Side-chain substitutions in a minibinder against RutF

The target was the FMN reductase (NADH) RutF from Pseudomonadota.

Target sequence: MTVSETESAVPVDASAYREAMSRLASAVHLITTDGPGGRAGFTASAVCSVSDAPPTLLVCINRAASAYAPLIRNGTLCVNTLGGGHETVAGLFGGRTPMDERFAAGTWRRLRSGAPALTDALVSFDCRIVERHAVGSHDVLYCAVEAVAAAGQADALLYSERRYRTLPRAPRGGSAPAEPARGARAIGARPPEGPVLALRSA

Starting binder sequence: MSKRLLEAMLEFVEEQLEDPDEEELKEELKGIREKFKEKGFSEEELDQASAIFLESDGGLPHEEQDAETVLRGYRDNIKNLLEDYE

A model of the two together, with the target as the first chain:
Amino acid sequence: MTVSETESAVPVDASAYREAMSRLASAVHLITTDGPGGRAGFTASAVCSVSDAPPTLLVCINRAASAYAPLIRNGTLCVNTLGGGHETVAGLFGGRTPMDERFAAGTWRRLRSGAPALTDALVSFDCRIVERHAVGSHDVLYCAVEAVAAAGQADALLYSERRYRTLPRAPRGGSAPAEPARGARAIGARPPEGPVLALRSA
Amino acid sequence: MSKRLLEAMLEFVEEQLEDPDEEELKEELKGIREKFKEKGFSEEELDQASAIFLESDGGLPHEEQDAETVLRGYRDNIKNLLEDYE
């Protein structure tokens, strides 16, 4: 049993909370939208899977964020999970840069919802907002995932200790996918065209 | 957010855009809560203005940006919010 010597509990203020949260290592995403409310996006780490039946994720957004009003007006969004080469675009979408300038920093395609999807994201989740729940300064957006698209191999982009960090993605020992296992397992599958990655069972 | 608050915030941003200066903007933002308190805004309104001016869009660090870029971003955000009143 570990005994901590505490004389009294101290209330958690915003600064202590932010410091504690800075210790987490979180994946970094761009949340993007387009529609009647306009094109917008922001950088987020507050994305979490809720359920796979049905496929559901959540996104937290500050109601003060420049992307908030467009996002709510559009009702759809794409979650673009970032790789190691995306630090610059992550910084732009996390700052105050006007939206057209943010989107100029990447290459985008449109998914079924019309939301911009970053073509070289590790994965893009095309989503519809199905529920909103206000908590303090933020909304928690519950999003039905209606499609996914994955791009090629990349290091994961993480956020920890108030810094962007890259998690190397390399098979240790130089293990490369065996060609015969792919062909033998993927009966009826056709290779996707363009920047699309077919997900494989391991 | 009230229309009155958004209009006061826009007035501040447009004033700063007449001659953007990074150090002046930093100093003005340090006192932004008091500036709006003196204009009679409620504590909730002060929290809302502080969130727009002082918090990053994603809760993650952003790259350093010059004053004009930051101010144009504030202006676009505030104008977009004002669309609900038009």

All structures and binding outcomes described here were predicted by computation, and none was measured experimentally.

The first mutant, Asn77His, gave a large predicted gain over the starting design. In the binder's fourth helix, Asn77 had touched target Ser66 and hydrogen-bonded to the backbone of target Ala64. Histidine kept the Ser66 contact and gave up the bond, while binder Asp57 also settled against Ser66. Closer packing there may have helped, although the contacts did not fully explain so large an effect. This mutant became the incumbent, the design on which further substitutions were made and judged.

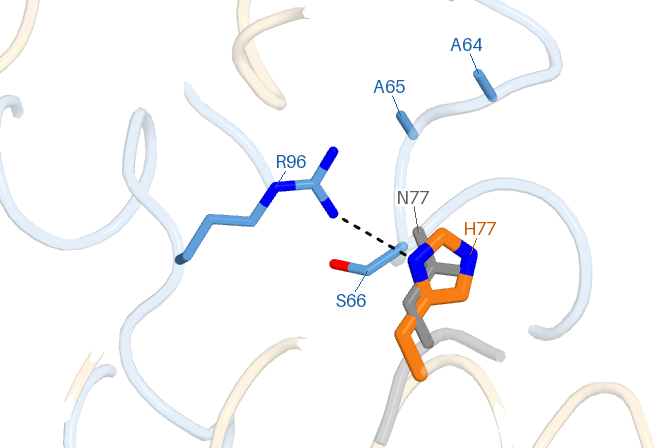
Asn77His beside target Ala64, Ser66 and Arg96, with the old side chain gray, the new one orange and target residues blue. Each close-up shows one of several predicted models, with close polar atoms joined by dashes; the text counts only contacts that most of the models share.

Glu27Lys+Asn80Thr was expected to enhance affinity, and both substitutions were carried forward. Position 27, in the second helix, had no lasting contact with the target in either form. In the fourth helix, Thr80 kept a hydrogen bond from its backbone to target Arg73, but traded the asparagine's side-chain bond to that arginine for packing against target Pro70. Threonine's methyl group suits a proline ring, but neither substitution was tested alone.

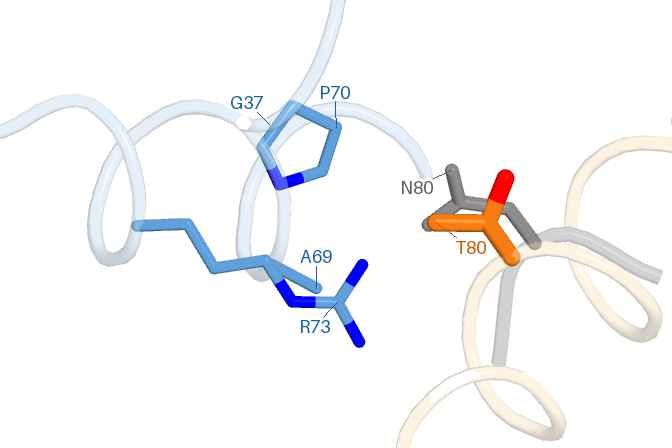
Asn80Thr with target Ala69, Pro70 and Arg73.

Predicted binding was greatly reduced by Ala51Ile. Both the old and new side chains, in the third helix, only grazed target Ala64. However, neighboring binder Ile52 lost its packing against Ala64, and binder Asp57 lost a backbone hydrogen bond with target Gly94. The added bulk probably disturbed the surrounding fit.

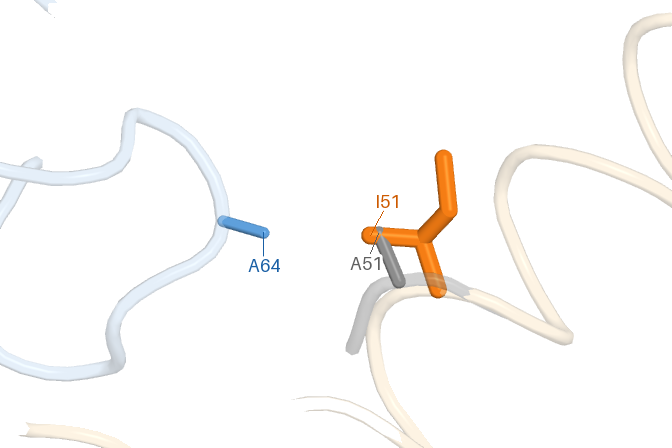
Ala51Ile next to target Ala64.

Thr69Trp brought a large predicted loss. The threonine, in the fourth helix, had rested against target Thr97, whereas tryptophan lay on target Pro98 and Glu101. Binder Arg72 lost both its packing on that proline and its salt bridge to that glutamate. The large ring appeared to displace a useful charge pair, and a new contact between binder Gln65 and target Gly95 did not compensate.

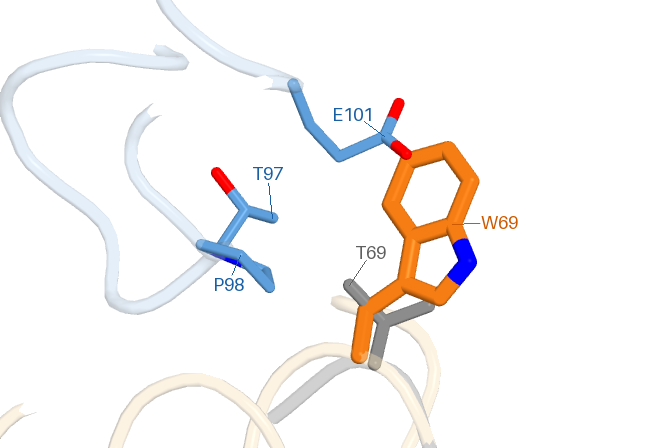
Thr69Trp with target Thr97, Pro98 and Glu101.

Leu60Val+Asp84Gly was predicted to be harmful. In the loop between the third and fourth helices, Val60 kept leucine's contacts with target Thr43 and Tyr159 and added Ala44 and Ser45. Glycine at 84, in the fourth helix, removed a salt bridge to target Arg73. The binder shifted: its Ser56 and Asp57 made backbone bonds to target Asn62, but Asp57 lost its hydrogen bonds to target Ser66, and Ile52 left target Ala64. The loss could not be assigned to either substitution alone.

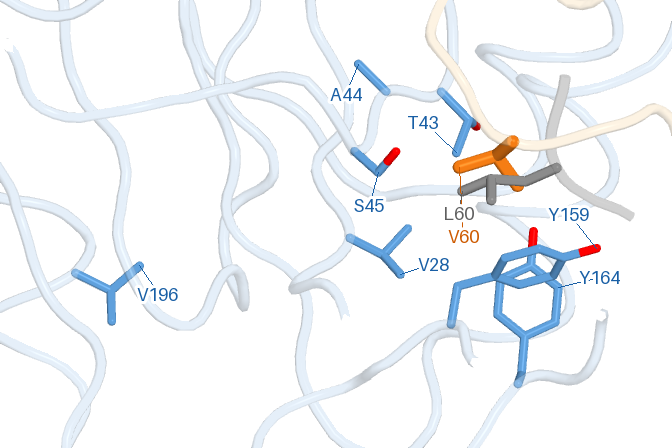
Leu60Val with target Thr43, Ala44, Ser45 and Tyr159.

Asp57Ala was expected to reduce affinity sharply. From the binder's loop, Asp57 had hydrogen-bonded to both the backbone and side chain of target Ser66, formed a salt bridge with target Arg102 and paired its backbone with that of target Gly94. Alanine retained only a glancing contact with target Ala65. A carboxylate can accept several hydrogen bonds while balancing a positive charge, and a methyl group can do neither.

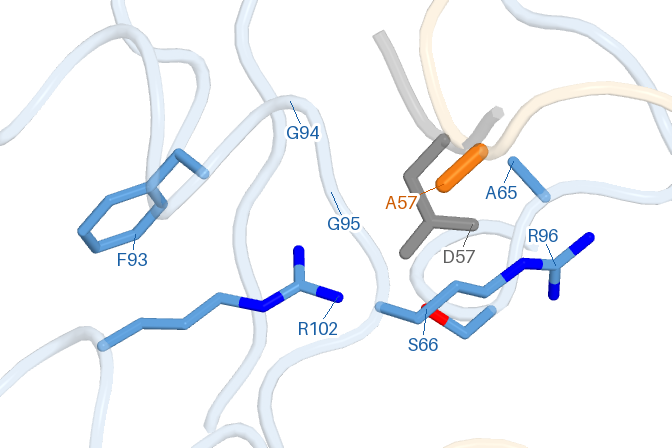
Asp57Ala among target Ala65, Ser66, Gly94 and Arg102.

With Leu81Lys, predicted binding was reduced. Leucine in the fourth helix had brushed target Ala69 and Arg73, and lysine made similarly faint contact with target Arg63 and Arg73. Such marginal contacts explained little, though a positive charge near these arginines may have been unfavorable.

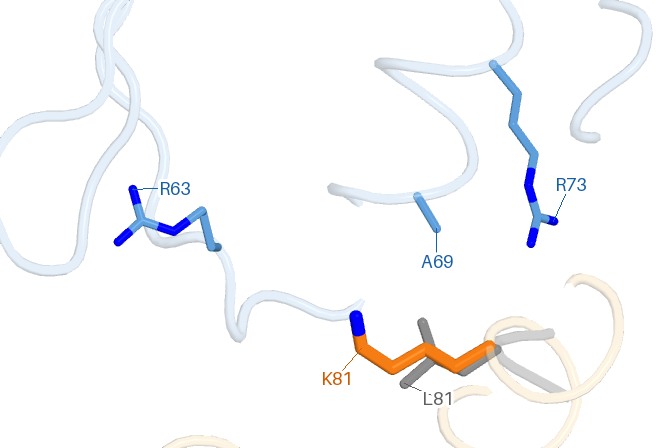
Leu81Lys near target Arg63, Ala69 and Arg73.

Ala51Val was predicted to be very harmful. Valine packed against target Ala64, which alanine had scarcely reached, but binder Ile52 again lost its own contact there. Valine and isoleucine both branch close to the backbone and favor helices less than alanine does, so crowding or local strain could account for both results.

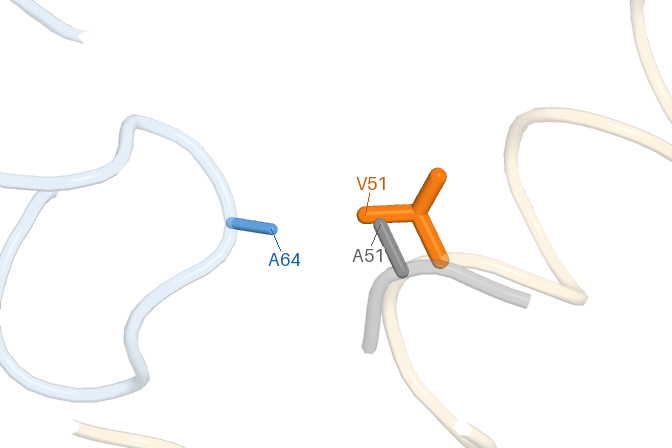
Ala51Val next to target Ala64.

Leu60Phe+Arg72Lys produced a predicted loss. Phenylalanine extended the loop's reach beyond target Thr43 and Tyr159 to Val28, Ala44, Ser45 and Tyr164. Lysine, although still positive, lost the salt bridge to target Glu101 and only skimmed target Pro98. Binder Ile52 and His62 also came away from target Ala64 and Gly94, respectively. Either substitution could have been responsible, and broader packing at one position did not ensure a better design.

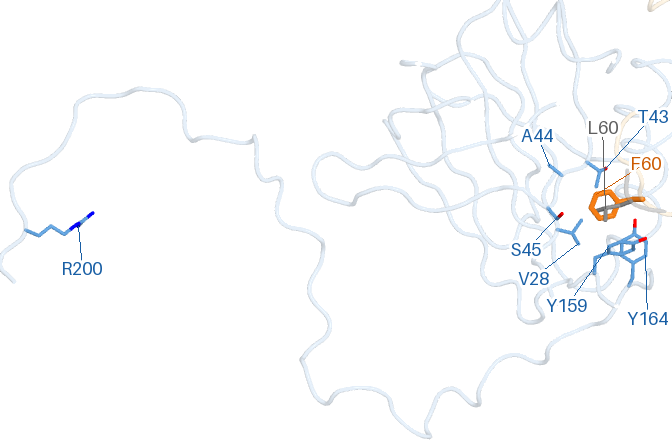
Leu60Phe with target Val28, Thr43, Ser45, Tyr159 and Tyr164.

Gly59Asp improved predicted binding and joined the incumbent. The loop glycine had made no persistent contact with the target. Aspartate packed against target Ala44 and Ser45, hydrogen-bonded to the backbones of Ser45 and Ala46 and to the Ser45 hydroxyl, and paired its own backbone with that of target Thr43. Backbone amides and a hydroxyl are good partners for a carboxylate, and these bonds probably outweighed the lost contact between binder Leu60 and Thr43.

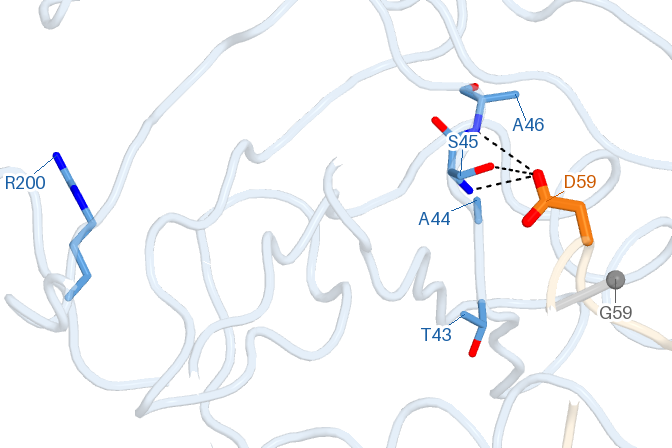
Gly59Asp beside target Thr43, Ala44, Ser45 and Ala46.

Asp59Ile was expected to reduce affinity relative to this new incumbent. Isoleucine kept the backbone bond with target Thr43 and packed widely, reaching target Val28, Tyr159 and Tyr164, but could not make the side-chain hydrogen bonds. Binder Leu60 also lost its contacts with target Val28, Ser45 and Tyr159, so much of the new packing merely replaced that of a neighbor.

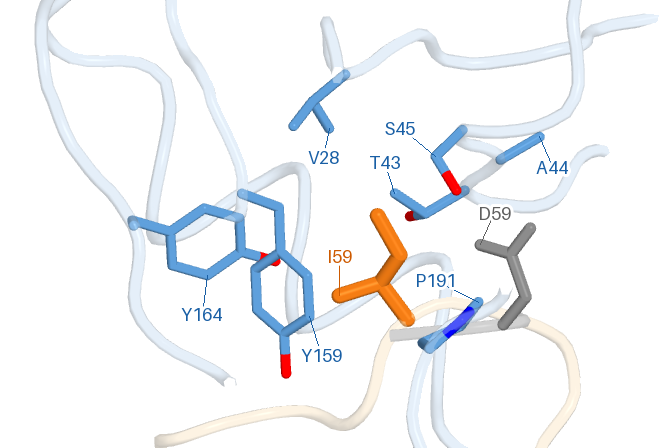
Asp59Ile with target Val28, Thr43, Ser45, Tyr159 and Tyr164.

Gly58Ser+Glu83Lys left predicted binding essentially unchanged and was not retained. In the loop, Ser58 replaced glycine's backbone bond to target Gly94 with a hydrogen bond to the backbone of target Thr43, and packed against both. Binder Asp57 and Asp59 lost their backbone bonds to those residues, while binder Val70 gained contact with target Arg96. In the fourth helix, Lys83 gave up a salt bridge to target Arg73. Either the changes mattered little or their effects offset one another.

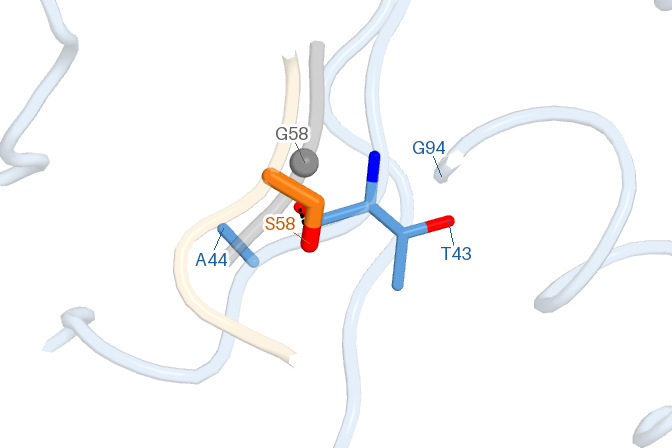
Gly58Ser with target Thr43, Ala44 and Gly94.

Leu60Val on its own was predicted to be harmless, but offered no gain, so leucine stayed. Valine preserved the packing against target Tyr159 and exchanged target Val28 and Ser45 for Thr43. This cast suspicion on Asp84Gly in the earlier pair, although the incumbent had since acquired Asp59 and the comparison was therefore imperfect.

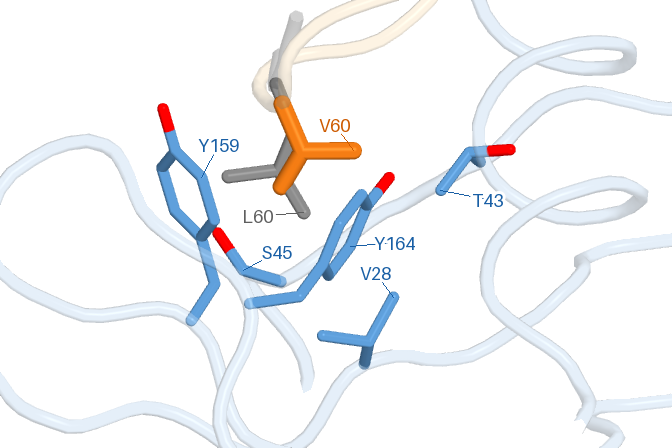
Leu60Val with target Val28, Thr43, Ser45 and Tyr159.

Asp57Val caused a large predicted loss. In the incumbent, the aspartate hydrogen-bonded to target Ser66 and formed salt bridges with target Arg96 and Arg102. The mutant could not be placed reliably on the target, so its contacts were unknown, but a nonpolar side chain could have supplied none of these interactions.

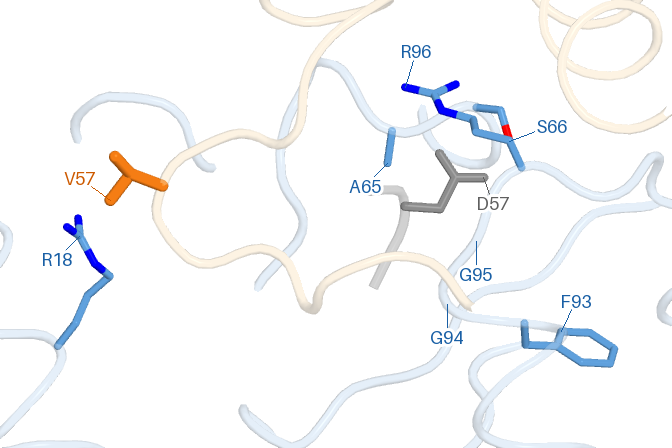
Asp57Val, laid onto the earlier design's pose, near target Ala65, Ser66, Gly94 and Arg96.

For Asp59Lys, predicted binding was much reduced. The hydrogen bonds to target Thr43, Ser45 and Ala46 disappeared, and lysine found no stable contact in their place. Its long, positive side chain donates hydrogen bonds, which presumably made it a poor match for a site that also offered donors.

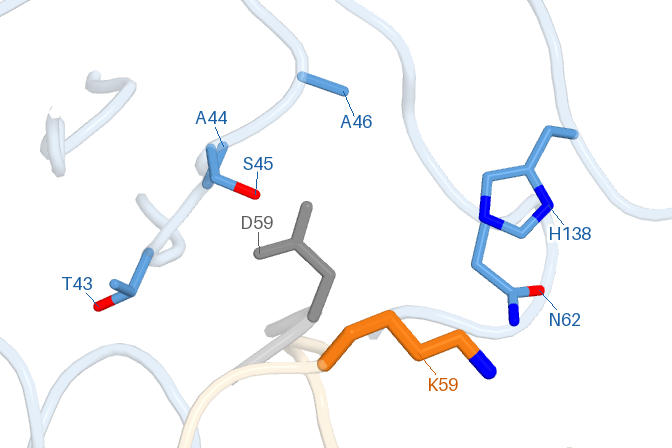
Asp59Lys near target Thr43, Ala44, Ser45 and Ala46.

Ser56His+Asp76Leu was expected to reduce affinity greatly. Ser56 in the loop had only lightly touched target Gly94, as Asp76 in the fourth helix had target Pro98. No dependable bound arrangement emerged for the mutant, and the slight original contacts did not reveal which substitution was at fault, or why.

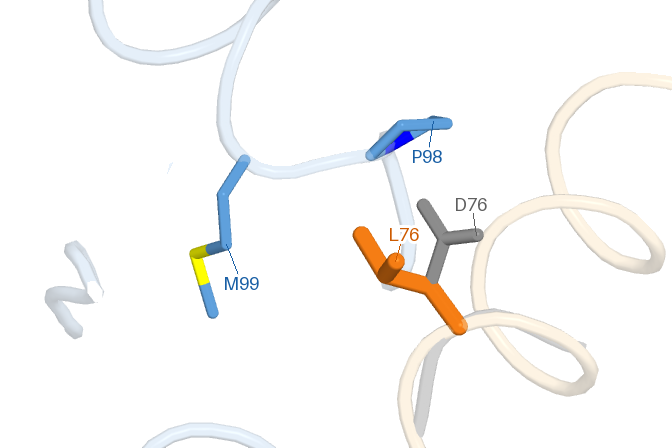
Asp76Leu, laid onto the earlier design's pose, near target Pro98 and Met99.

His62Phe made no appreciable difference to predicted binding, and the incumbent stood. Phenylalanine lay against target Gly94 and Gly95, as the loop histidine had, and also reached target Gly91. Glycines leave the backbone exposed, and either flat ring seemed able to cover it.

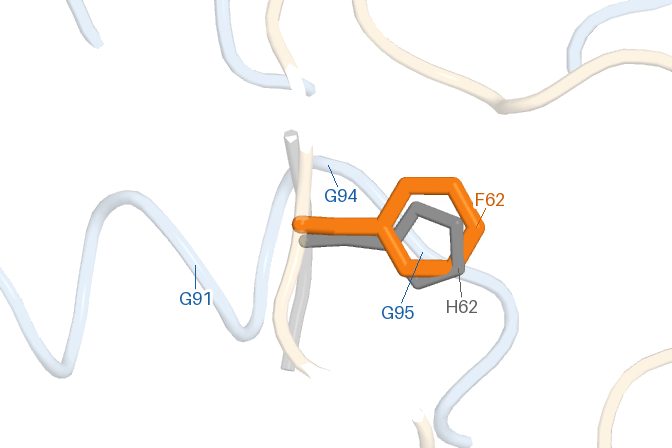
His62Phe with target Gly91, Gly94 and Gly95.

Asp57His was predicted to be strongly harmful. Histidine packed against target Asn62, Ala64 and Ala65 but lacked aspartate's bonds to target Ser66, Gly94, Arg96 and Arg102. Along the binder's loop, Glu55, Gly58 and Asp59 lost hydrogen bonds to target Asn62, Gly94 and Thr43, respectively. New contacts from binder Leu60 and Tyr74 did not make up for this, and the spread of the losses suggested that Asp57 helped position its neighbors.

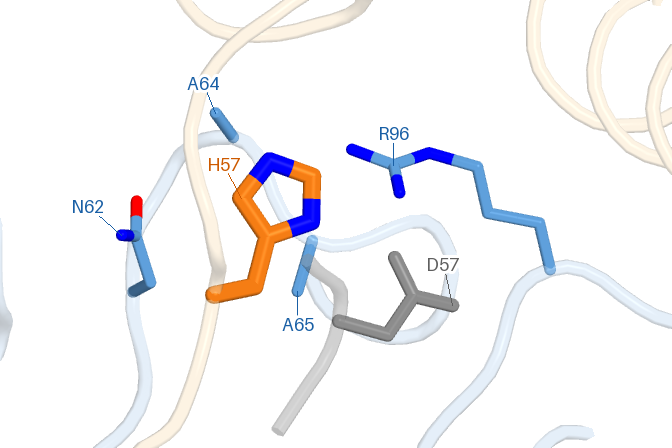
Asp57His, with the old binder laid onto the new pose, beside target Asn62, Ala64, Ala65 and Arg96.

The best design of the series carried Glu27Lys+Gly59Asp+Asn77His+Asn80Thr. Its predicted binding was greatly improved over the start, and its interface was modelled with confidence.

Final binder sequence: MSKRLLEAMLEFVEEQLEDPDEEELKKELKGIREKFKEKGFSEEELDQASAIFLESDGDLPHEEQDAETVLRGYRDHIKTLLEDYE

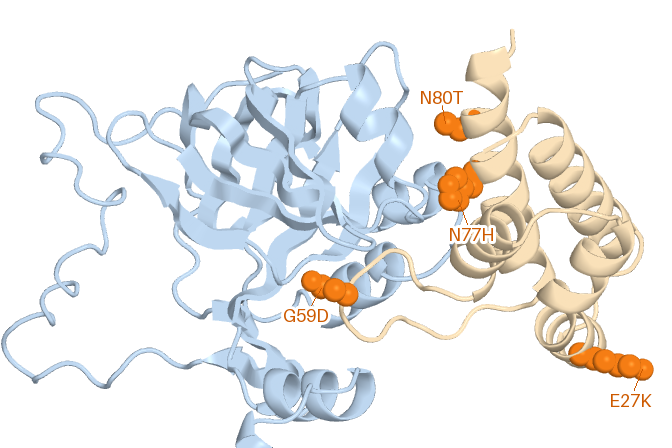
The whole final complex, with the target pale blue, the binder pale orange and side chains that differ from the start as orange spheres.

Overall, the predictions favored a binder loop presenting two aspartates: Asp57 toward target Ser66, Arg96 and Arg102, and Asp59 toward target Ser45 and Ala46. Every replacement at 57 brought a large predicted loss, and aspartate outperformed glycine, isoleucine and especially lysine at 59. Nearby binder positions were more tolerant, accepting leucine or valine at 60 against target Tyr159, and histidine or phenylalanine at 62 against target Gly94 and Gly95.

In the binder's helices, the predictions favored histidine at 77 beside target Ser66, and a small alanine at 51 that left Ile52 resting on target Ala64. Evidence from paired substitutions, and thus less certain, supported Thr80 against target Pro70, Arg72 opposite target Glu101 and Asp84 opposite target Arg73. The predictions argued against branched side chains at 51, tryptophan at 69 and lysine at 81, and more generally against extra packing that cost a polar interaction or displaced a well-seated neighbor.